# Mutational analysis of a nanobody designed against a bacterial antibiotic biosynthesis monooxygenase

The starting design is a 124-residue nanobody (VHH) that sits against a bacterial antibiotic biosynthesis monooxygenase mainly through its third hypervariable loop, CDR3. All structures here are predicted, and every change in binding is computed from them rather than measured. Residues are numbered sequentially along each chain, without an antibody numbering scheme.

Target sequence: MNAHKVIIAGWFTVDPSKRDEVVKAHEDLVKRARQTPGCLDLAITADPVDPARINNFEFWQSEEDLQSFRAVANPPKQITPMLRVEMLKHEIDKSGPPF

Starting nanobody: QVQLVESGGGLVQPGGSLRLSCAASGFTFSDYEMNWVRQPPGKGLEWVSAIDESGSDKYYADSVEGRFTIIRDNDKKMVYLQMTSLKTEDTAVYYCARVVEVEFAYFNNKVEPEGQGTQVTVSS

This is the structural model for those sequences.
């Protein structure tokens, strides 16, 4: 074992007039995360239905890899505050093909 | 216990003015950025305005810029929203809120209402 893979998944809302700007501002962070050892995937995306909603998905080889990236993430200057947040960490026992 | 108590709302005609107040207690007020958010009838929360800890940097939603002014008084632990040129679209429950840190590293500032809010109704 023994380190579980970790998923951080959920969403948050911002002022809908700023939502696309917030998503755009995170392009560099997403690119850097995807190049980081231990990052299996990371996406920060505009929701196709709710104009205020941004979806977050992160998939990490281990908790240690997640924490190492967070220490150097250097996120963009926050344009507007999050108004609602629903986010969970999942520790993964198994990971494999969906089919 | 953290408490934020909003007041000063009411019924006003389009073009009118109101000043909202927020009394804070239960935390070191001068350590926090303060915000106004609002909830229009049948809609979700919208961000309105923010003010930094010192009161020198102020920020506004596009829809209210030029009409609303945020002010703070750290000695009295108060934040205010001076509203002018009110429109029917400004009808909402208004909440003050402090910025809190969330344990989500890429997005660390969250604003949620903690008080009961104050109703502003702009109607002919």
């Amino acid at each position: 074992m023994n380190a579980h893979k970790v998923i951080i998944a959920g969403w948050f809302t911002v002022d809908p007039s700023k939502r696309d700007e917030v998503v755009k501002a995170h392009e560099d962070l997403v690119k850097r995360a995807r190049q980081t050892p231990g990052c299996l995937d990371l996406a920060i995306t505009a929701d196709p239905v709710d104009p205020a909603r941004i979806n977050n998905f992160e998939f990490w080889q281990s908790e240690e890899d997640l924490q190492s990236f967070r220490a150097v993430a250097n996120p963009p200057k926050q344009i507007t505050p999050m108004l609602r947040v629903e986010m969970l960490k999942h520790e993964i026992d198994k990971s494999g093909p969906p089919f | 216990q953290v408490q934020l108590v909003e007041s000063g709302g009411g019924l006003v005609q389009p073009g009118g003015s109101l000043r909202l107040s927020c009394a804070a207690s239960g935390f070191t007020f001068s350590d926090y950025e303060m915000n106004w958010v609002r909830q229009p009838p049948g809609k979700g929360l919208e961000w309105v305005s923010a003010i930094d800890e010192s009161g020198s940097d102020k920020y506004y939603a596009d829809s209210v810029e030029g009409r609303f002014t945020i002010i703070r008084d750290n000695d009295k632990k108060m934040v205010y929203l001076q509203m002018t040129s009110l429109k029917t679209e400004d009808t909402a429950v208004y909440y003050c809120a402090r910025v809190v840190e969330v344990e989500f590293a890429y997005f660390n500032n969250k604003v949620e209402p903690e008080g009961q809010g104050t109703q502003v109704t702009v109607s002919s």

The binder's Tyr106 lies among the target's Leu29, Leu42, Phe69, Arg70 and Ala73 and hydrogen-bonds to its Glu58. Beside it, Phe107 meets target Phe12, His26, Ile44 and Met82. The loop's Val102, Phe104 and Lys110 touch target Met82, Met87 and Val85, respectively. Binder Asn109 and Val111 form main-chain hydrogen bonds with target Met82, while the framework residue Trp47 rests on target Pro81.

Each step makes a mutation in the best design so far, called the reference, and is judged against it.

## Step 1: K58T

With K58T, the binder is predicted to hold the target about as tightly as the starting design does. Neither lysine nor threonine keeps a lasting contact from this site at the end of CDR2, which probably explains the indifference. Binder Trp47 gains a contact with target Asp15, but the reference is unchanged.

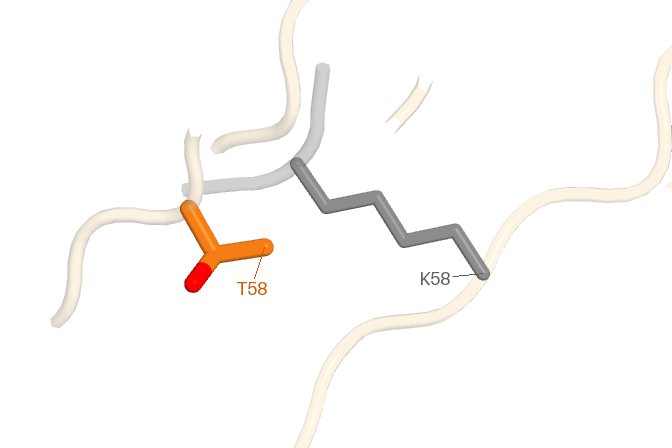
K58T, with no target residue near enough to draw; close-ups show the old side chain in gray, the new in orange and any target residues in blue. Each close-up shows one of several predicted models, with close polar atoms joined by dashes; the text goes by what most predictions agree on, which may be fewer bonds.

## Step 2: E112R

The E112R variant shows a predicted loss of affinity. Binder Glu112, late in CDR3, only grazes target Leu83 and Arg84, and the mutant cannot be placed reliably. Reversing the charge near Arg84 plausibly turns a weak attraction into repulsion. Glutamate stays.

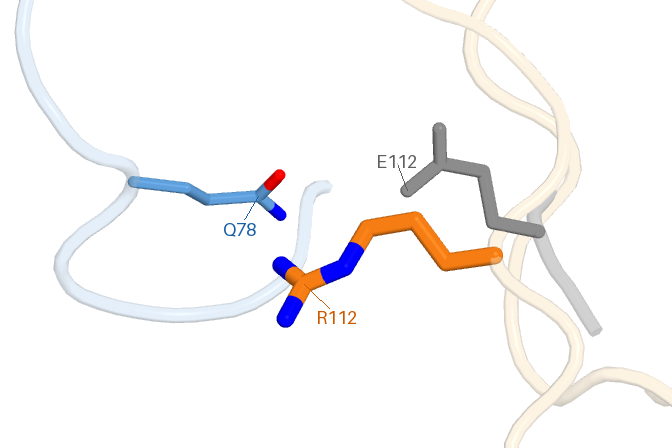
E112R with target Gln78, the old binder superimposed on the new pose.

## Step 3: F107N

Next to the reference, the F107N variant is expected to bind about equally well. Asparagine gives up the ring's contacts with target Phe12, His26, Ile44 and Met82 and touches Pro75 instead. The contacts do not explain why so much packing is lost so cheaply. The mutation is not adopted.

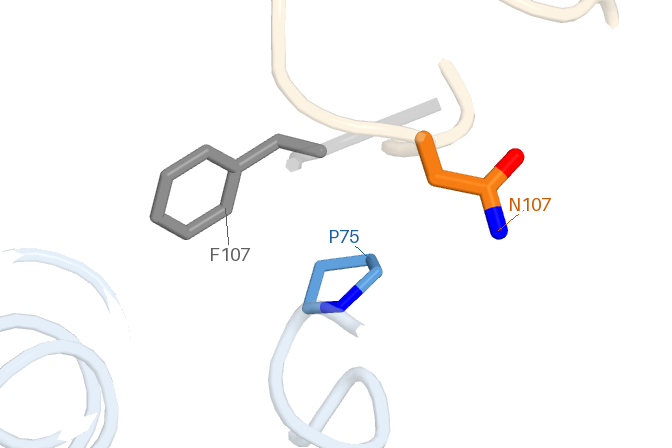
F107N with target Pro75, the old binder superimposed on the new pose.

## Step 4: F104V

F104V is predicted to render the binder far more potent at binding than the reference. Phenylalanine at this CDR3 position reaches only target Met87, whereas valine nestles against Met82, Val85 and Met87. Elsewhere, binder Glu103 gains a salt bridge with target Arg70, and binder Trp47 meets target Asp15. The compact side chain seems to fit this hydrophobic patch better, perhaps letting the neighbouring loop settle. This variant becomes the reference.

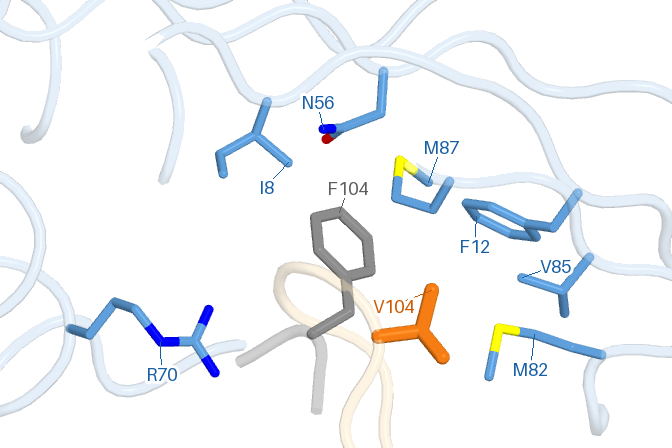
F104V among target residues including Arg70, Met82, Val85 and Met87.

## Step 5: V111M

The binder with V111M is a far weaker predicted hit than the reference. Binder Val111 lies against target Pro81 and Leu83 while its backbone pairs with Met82; with methionine, no dependable binding mode emerges. A longer side chain may crowd a place where the main chains must approach closely. The mutation is discarded.

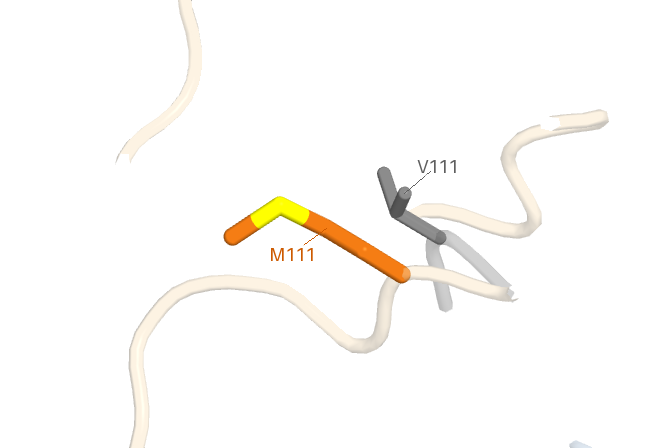
V111M, the old binder superimposed on the new pose, with no target residue near enough to draw.

## Step 6: Y106P

With Y106P, the binder is modelled to hold the target far more loosely. The tyrosine fills the pocket around target Leu29, Phe69 and Arg70 and hydrogen-bonds to Glu58, whereas the proline variant has no well-defined placement. Proline offers neither the aromatic surface nor the hydroxyl, and its constrained backbone may distort the loop. Tyrosine is retained.

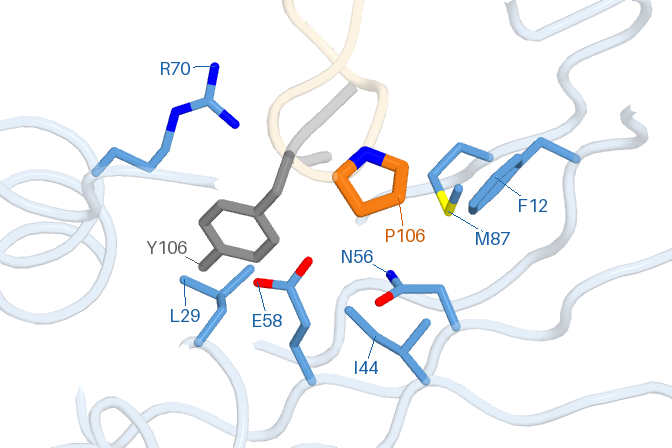
Y106P among target residues including Leu29, Glu58 and Arg70.

## Step 7: K110I

The K110I variant loses predicted affinity. Isoleucine touches target Met82 and Val85 just as lysine does, but the surroundings shift. Binder Leu45 replaces Trp47 against target Leu83, and Trp47 gains a backbone hydrogen bond to target Asp15. Meanwhile, binder Glu103 and Asn109 lose packing against target Arg70 and Gln78, respectively. Branching next to the backbone may unsettle the loop, and the mutation is dropped.

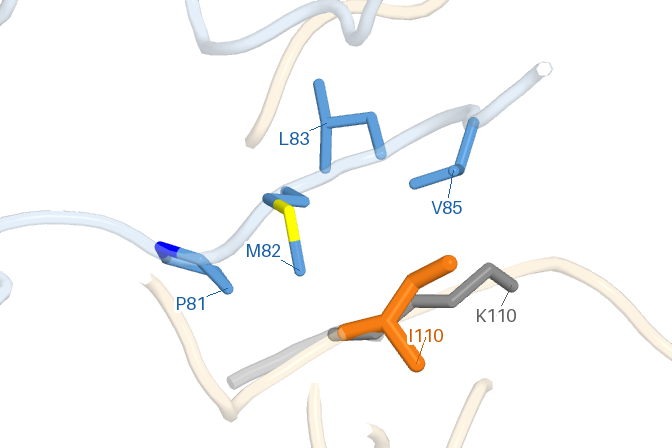
K110I with target Pro81, Met82, Leu83 and Val85.

## Step 8: E103Y

Compared with the reference, the E103Y variant is predicted to bind far worse. Binder Glu103 lies against target Arg70 and forms a salt bridge with it, while the tyrosine variant's position on the target is uncertain. Loss of the charge pair is a likely cause, although the ring's bulk may contribute. Glutamate is kept.

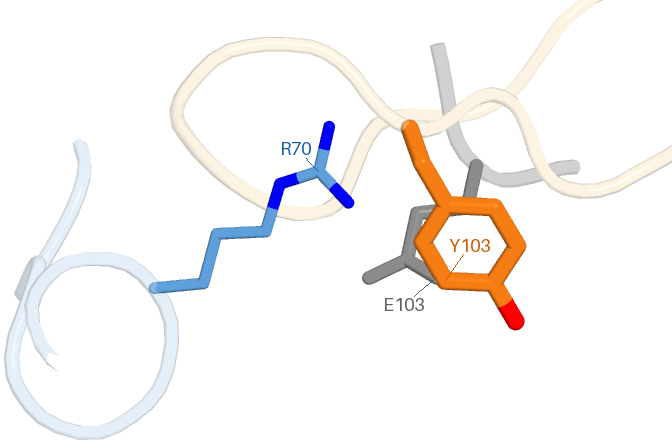
E103Y with target Arg70.

## Step 9: K110F

K110F is expected to leave the binder far less potent at binding. Lysine's flexible chain lies along target Met82 and Val85, but the phenylalanine variant yields no trustworthy complex. A rigid ring may be too broad for this site, despite its hydrophobic character. The reference stands.

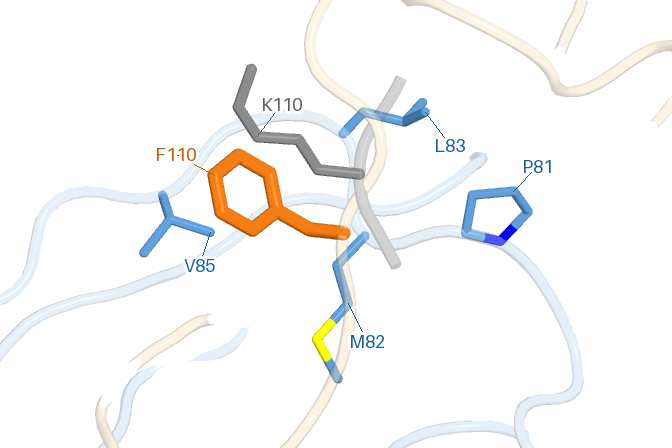
K110F with target Pro81, Met82, Leu83 and Val85.

## Step 10: V111A

The binder with V111A is a stronger predicted hit than the reference. Alanine keeps the contact with target Pro81 and the main-chain bond to Met82 but no longer reaches Leu83. That target leucine also leaves binder Trp47 and meets the framework's Val37 and Leu45. Binder Glu46 gains a contact with target Pro16, while binder Asn109 loses its packing against target Gln78.

Together with V111M, this suggests that a smaller side chain lets the target sit closer to the framework. V111A joins F104V in the reference.

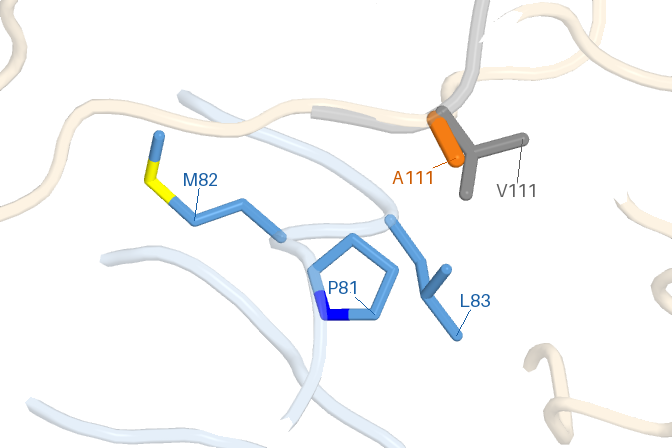
V111A with target Pro81, Met82 and Leu83.

## Step 11: K110W

The K110W variant suffers a large loss of predicted affinity. Lysine now touches only target Met82, and tryptophan adds Val85 and a hydrogen bond to the Leu83 backbone. However, the binder loses Val37's contact with target Leu83, Trp47's backbone bond to target Asp15 and Glu103's salt bridge with target Arg70. The indole appears to win local contacts at the expense of the wider interface, and it is not carried forward.

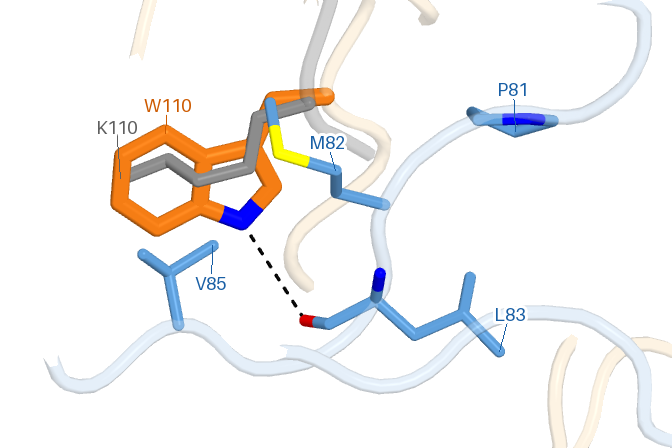
K110W with target Pro81, Met82, Leu83 and Val85.

## Step 12: P113Q

Beside the reference, the P113Q variant is computed to bind far worse. Binder Pro113 only brushes target Leu83 and Arg84, yet the glutamine variant finds no convincing docking arrangement. Direct contacts explain little here, though proline's rigidity may support the base of CDR3. Proline remains.

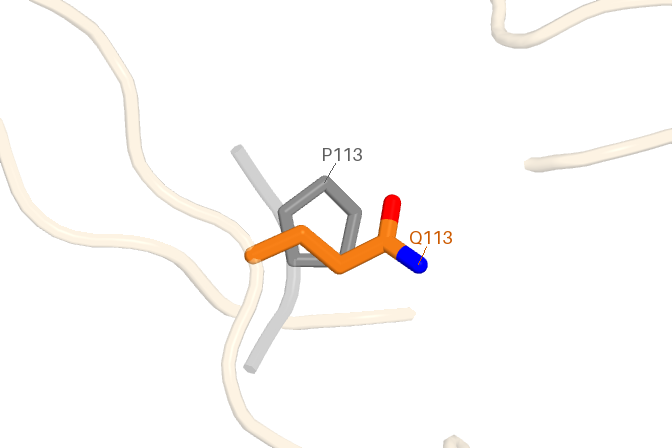
P113Q, the old binder superimposed on the new pose, with no target residue near enough to draw.

## Step 13: V102F

V102F is predicted to make the binder much less potent at binding. Binder Val102 has only marginal contact with target Met82, and the mutant cannot be positioned with confidence. With so little contact to lose, the likelier cause is that the larger ring disturbs the loop's shape or approach. Valine stays.

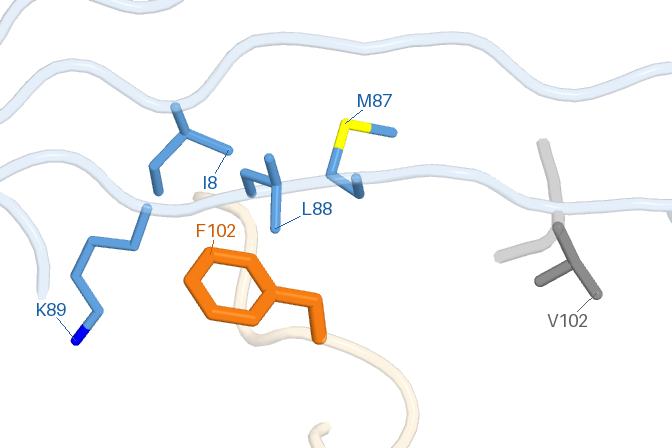
V102F with target Ile8, Met87, Leu88 and Lys89, the old binder superimposed on the new pose.

## Step 14: K110L

The binder carrying K110L is modelled as a stronger hit than the reference. Leucine preserves lysine's contact with target Met82 and adds Leu83, with no losses elsewhere. It is slimmer than the aromatic residues and branches farther from the backbone than isoleucine, which may let it add hydrophobic packing without displacing the loop. Isoleucine was tested before V111A, however, so that comparison is imperfect. K110L enters the reference.

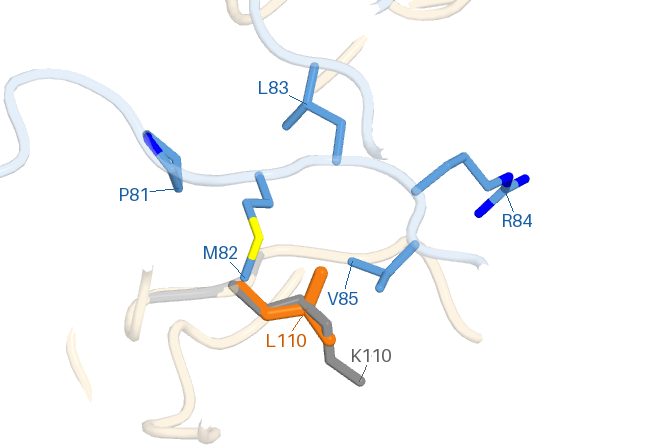
K110L with target Pro81, Met82, Leu83, Arg84 and Val85.

## Step 15: F107S

With F107S, predicted binding is about as tight as in the reference. Serine loses the ring's contacts with target Phe12 and Val22, keeps Gln78 and Met82, and exchanges packing against His26 for a hydrogen bond. That bond might compensate, but asparagine was tolerated without it, so the ring may simply add little net benefit. The reference keeps Phe107.

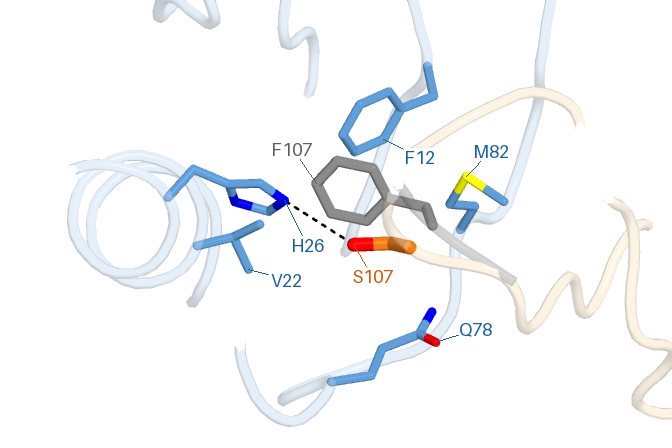
F107S with target Phe12, Val22, His26, Gln78 and Met82.

## Step 16: Y106K

The Y106K variant shows a steep fall in predicted affinity. Lysine still meets target Leu29, Phe69, Arg70 and Ala73 and adds Pro75, while binder Val104 gains target Phe12. However, the hydrogen bond to target Glu58 disappears, and a positive charge now lies near Arg70. Repulsion and the loss of tyrosine's ring and hydroxyl probably outweigh the new contacts. The mutation is rejected.

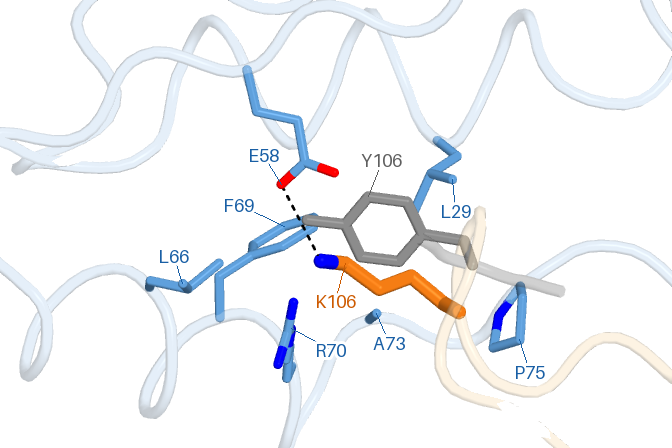
Y106K among target residues including Leu29, Glu58, Phe69, Arg70 and Pro75.

## Step 17: L110F

Relative to the reference, the L110F variant is expected to bind far worse. Phenylalanine extends leucine's contacts with target Met82 and Leu83 to Arg84 and Val85, but binder Val37 loses its hold on Leu83. As with tryptophan, the ring may wedge this target segment away from the framework. Leucine is retained.

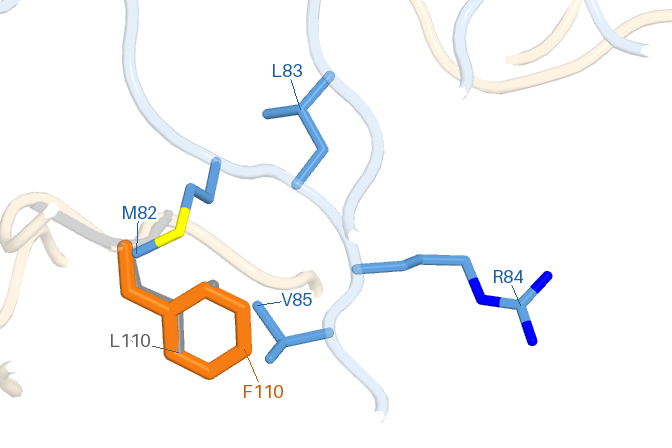
L110F with target Met82, Leu83, Arg84 and Val85.

## The final design: F104V+V111A+K110L

The best design overall is F104V+V111A+K110L. It is predicted to bind far better than the starting nanobody, and its interface is modelled with confidence.

Final nanobody: QVQLVESGGGLVQPGGSLRLSCAASGFTFSDYEMNWVRQPPGKGLEWVSAIDESGSDKYYADSVEGRFTIIRDNDKKMVYLQMTSLKTEDTAVYYCARVVEVEVAYFNNLAEPEGQGTQVTVSS

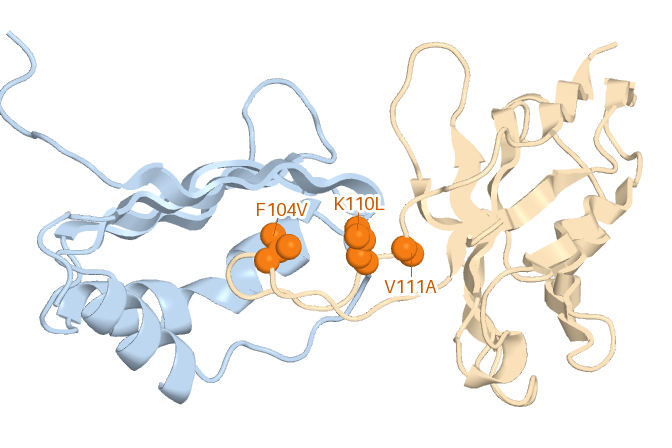
The final complex, with the target in pale blue, the binder in pale orange and the side chains of binder Val104, Leu110 and Ala111 as orange spheres.

## What this target wants from a binder

The predictions favor a CDR3 that pairs its backbone with target Met82 and presents modest aliphatic side chains to the stretch from Pro81 to Met87. On the binder, this means valine at 104, leucine at 110 and alanine at 111, with the framework's Val37 and Leu45 against target Leu83.

They also favor tyrosine at binder position 106, filling its pocket and bonding to target Glu58, and glutamates at 103 and 112, which in the final model form salt bridges with target Arg70 and Arg84. Binder Val102 and Pro113 are best kept despite their scant contacts. Position 107 accepts small polar residues, and position 58 accepts threonine.

The changes to avoid are positive charge beside the target's arginines, proline at binder position 106, aromatic rings at 102, 103 or 110, and a long side chain at 111. Against this target, the predictions reward side chains that fit while leaving the rest of the interface intact, even when a larger one would touch more of the surface.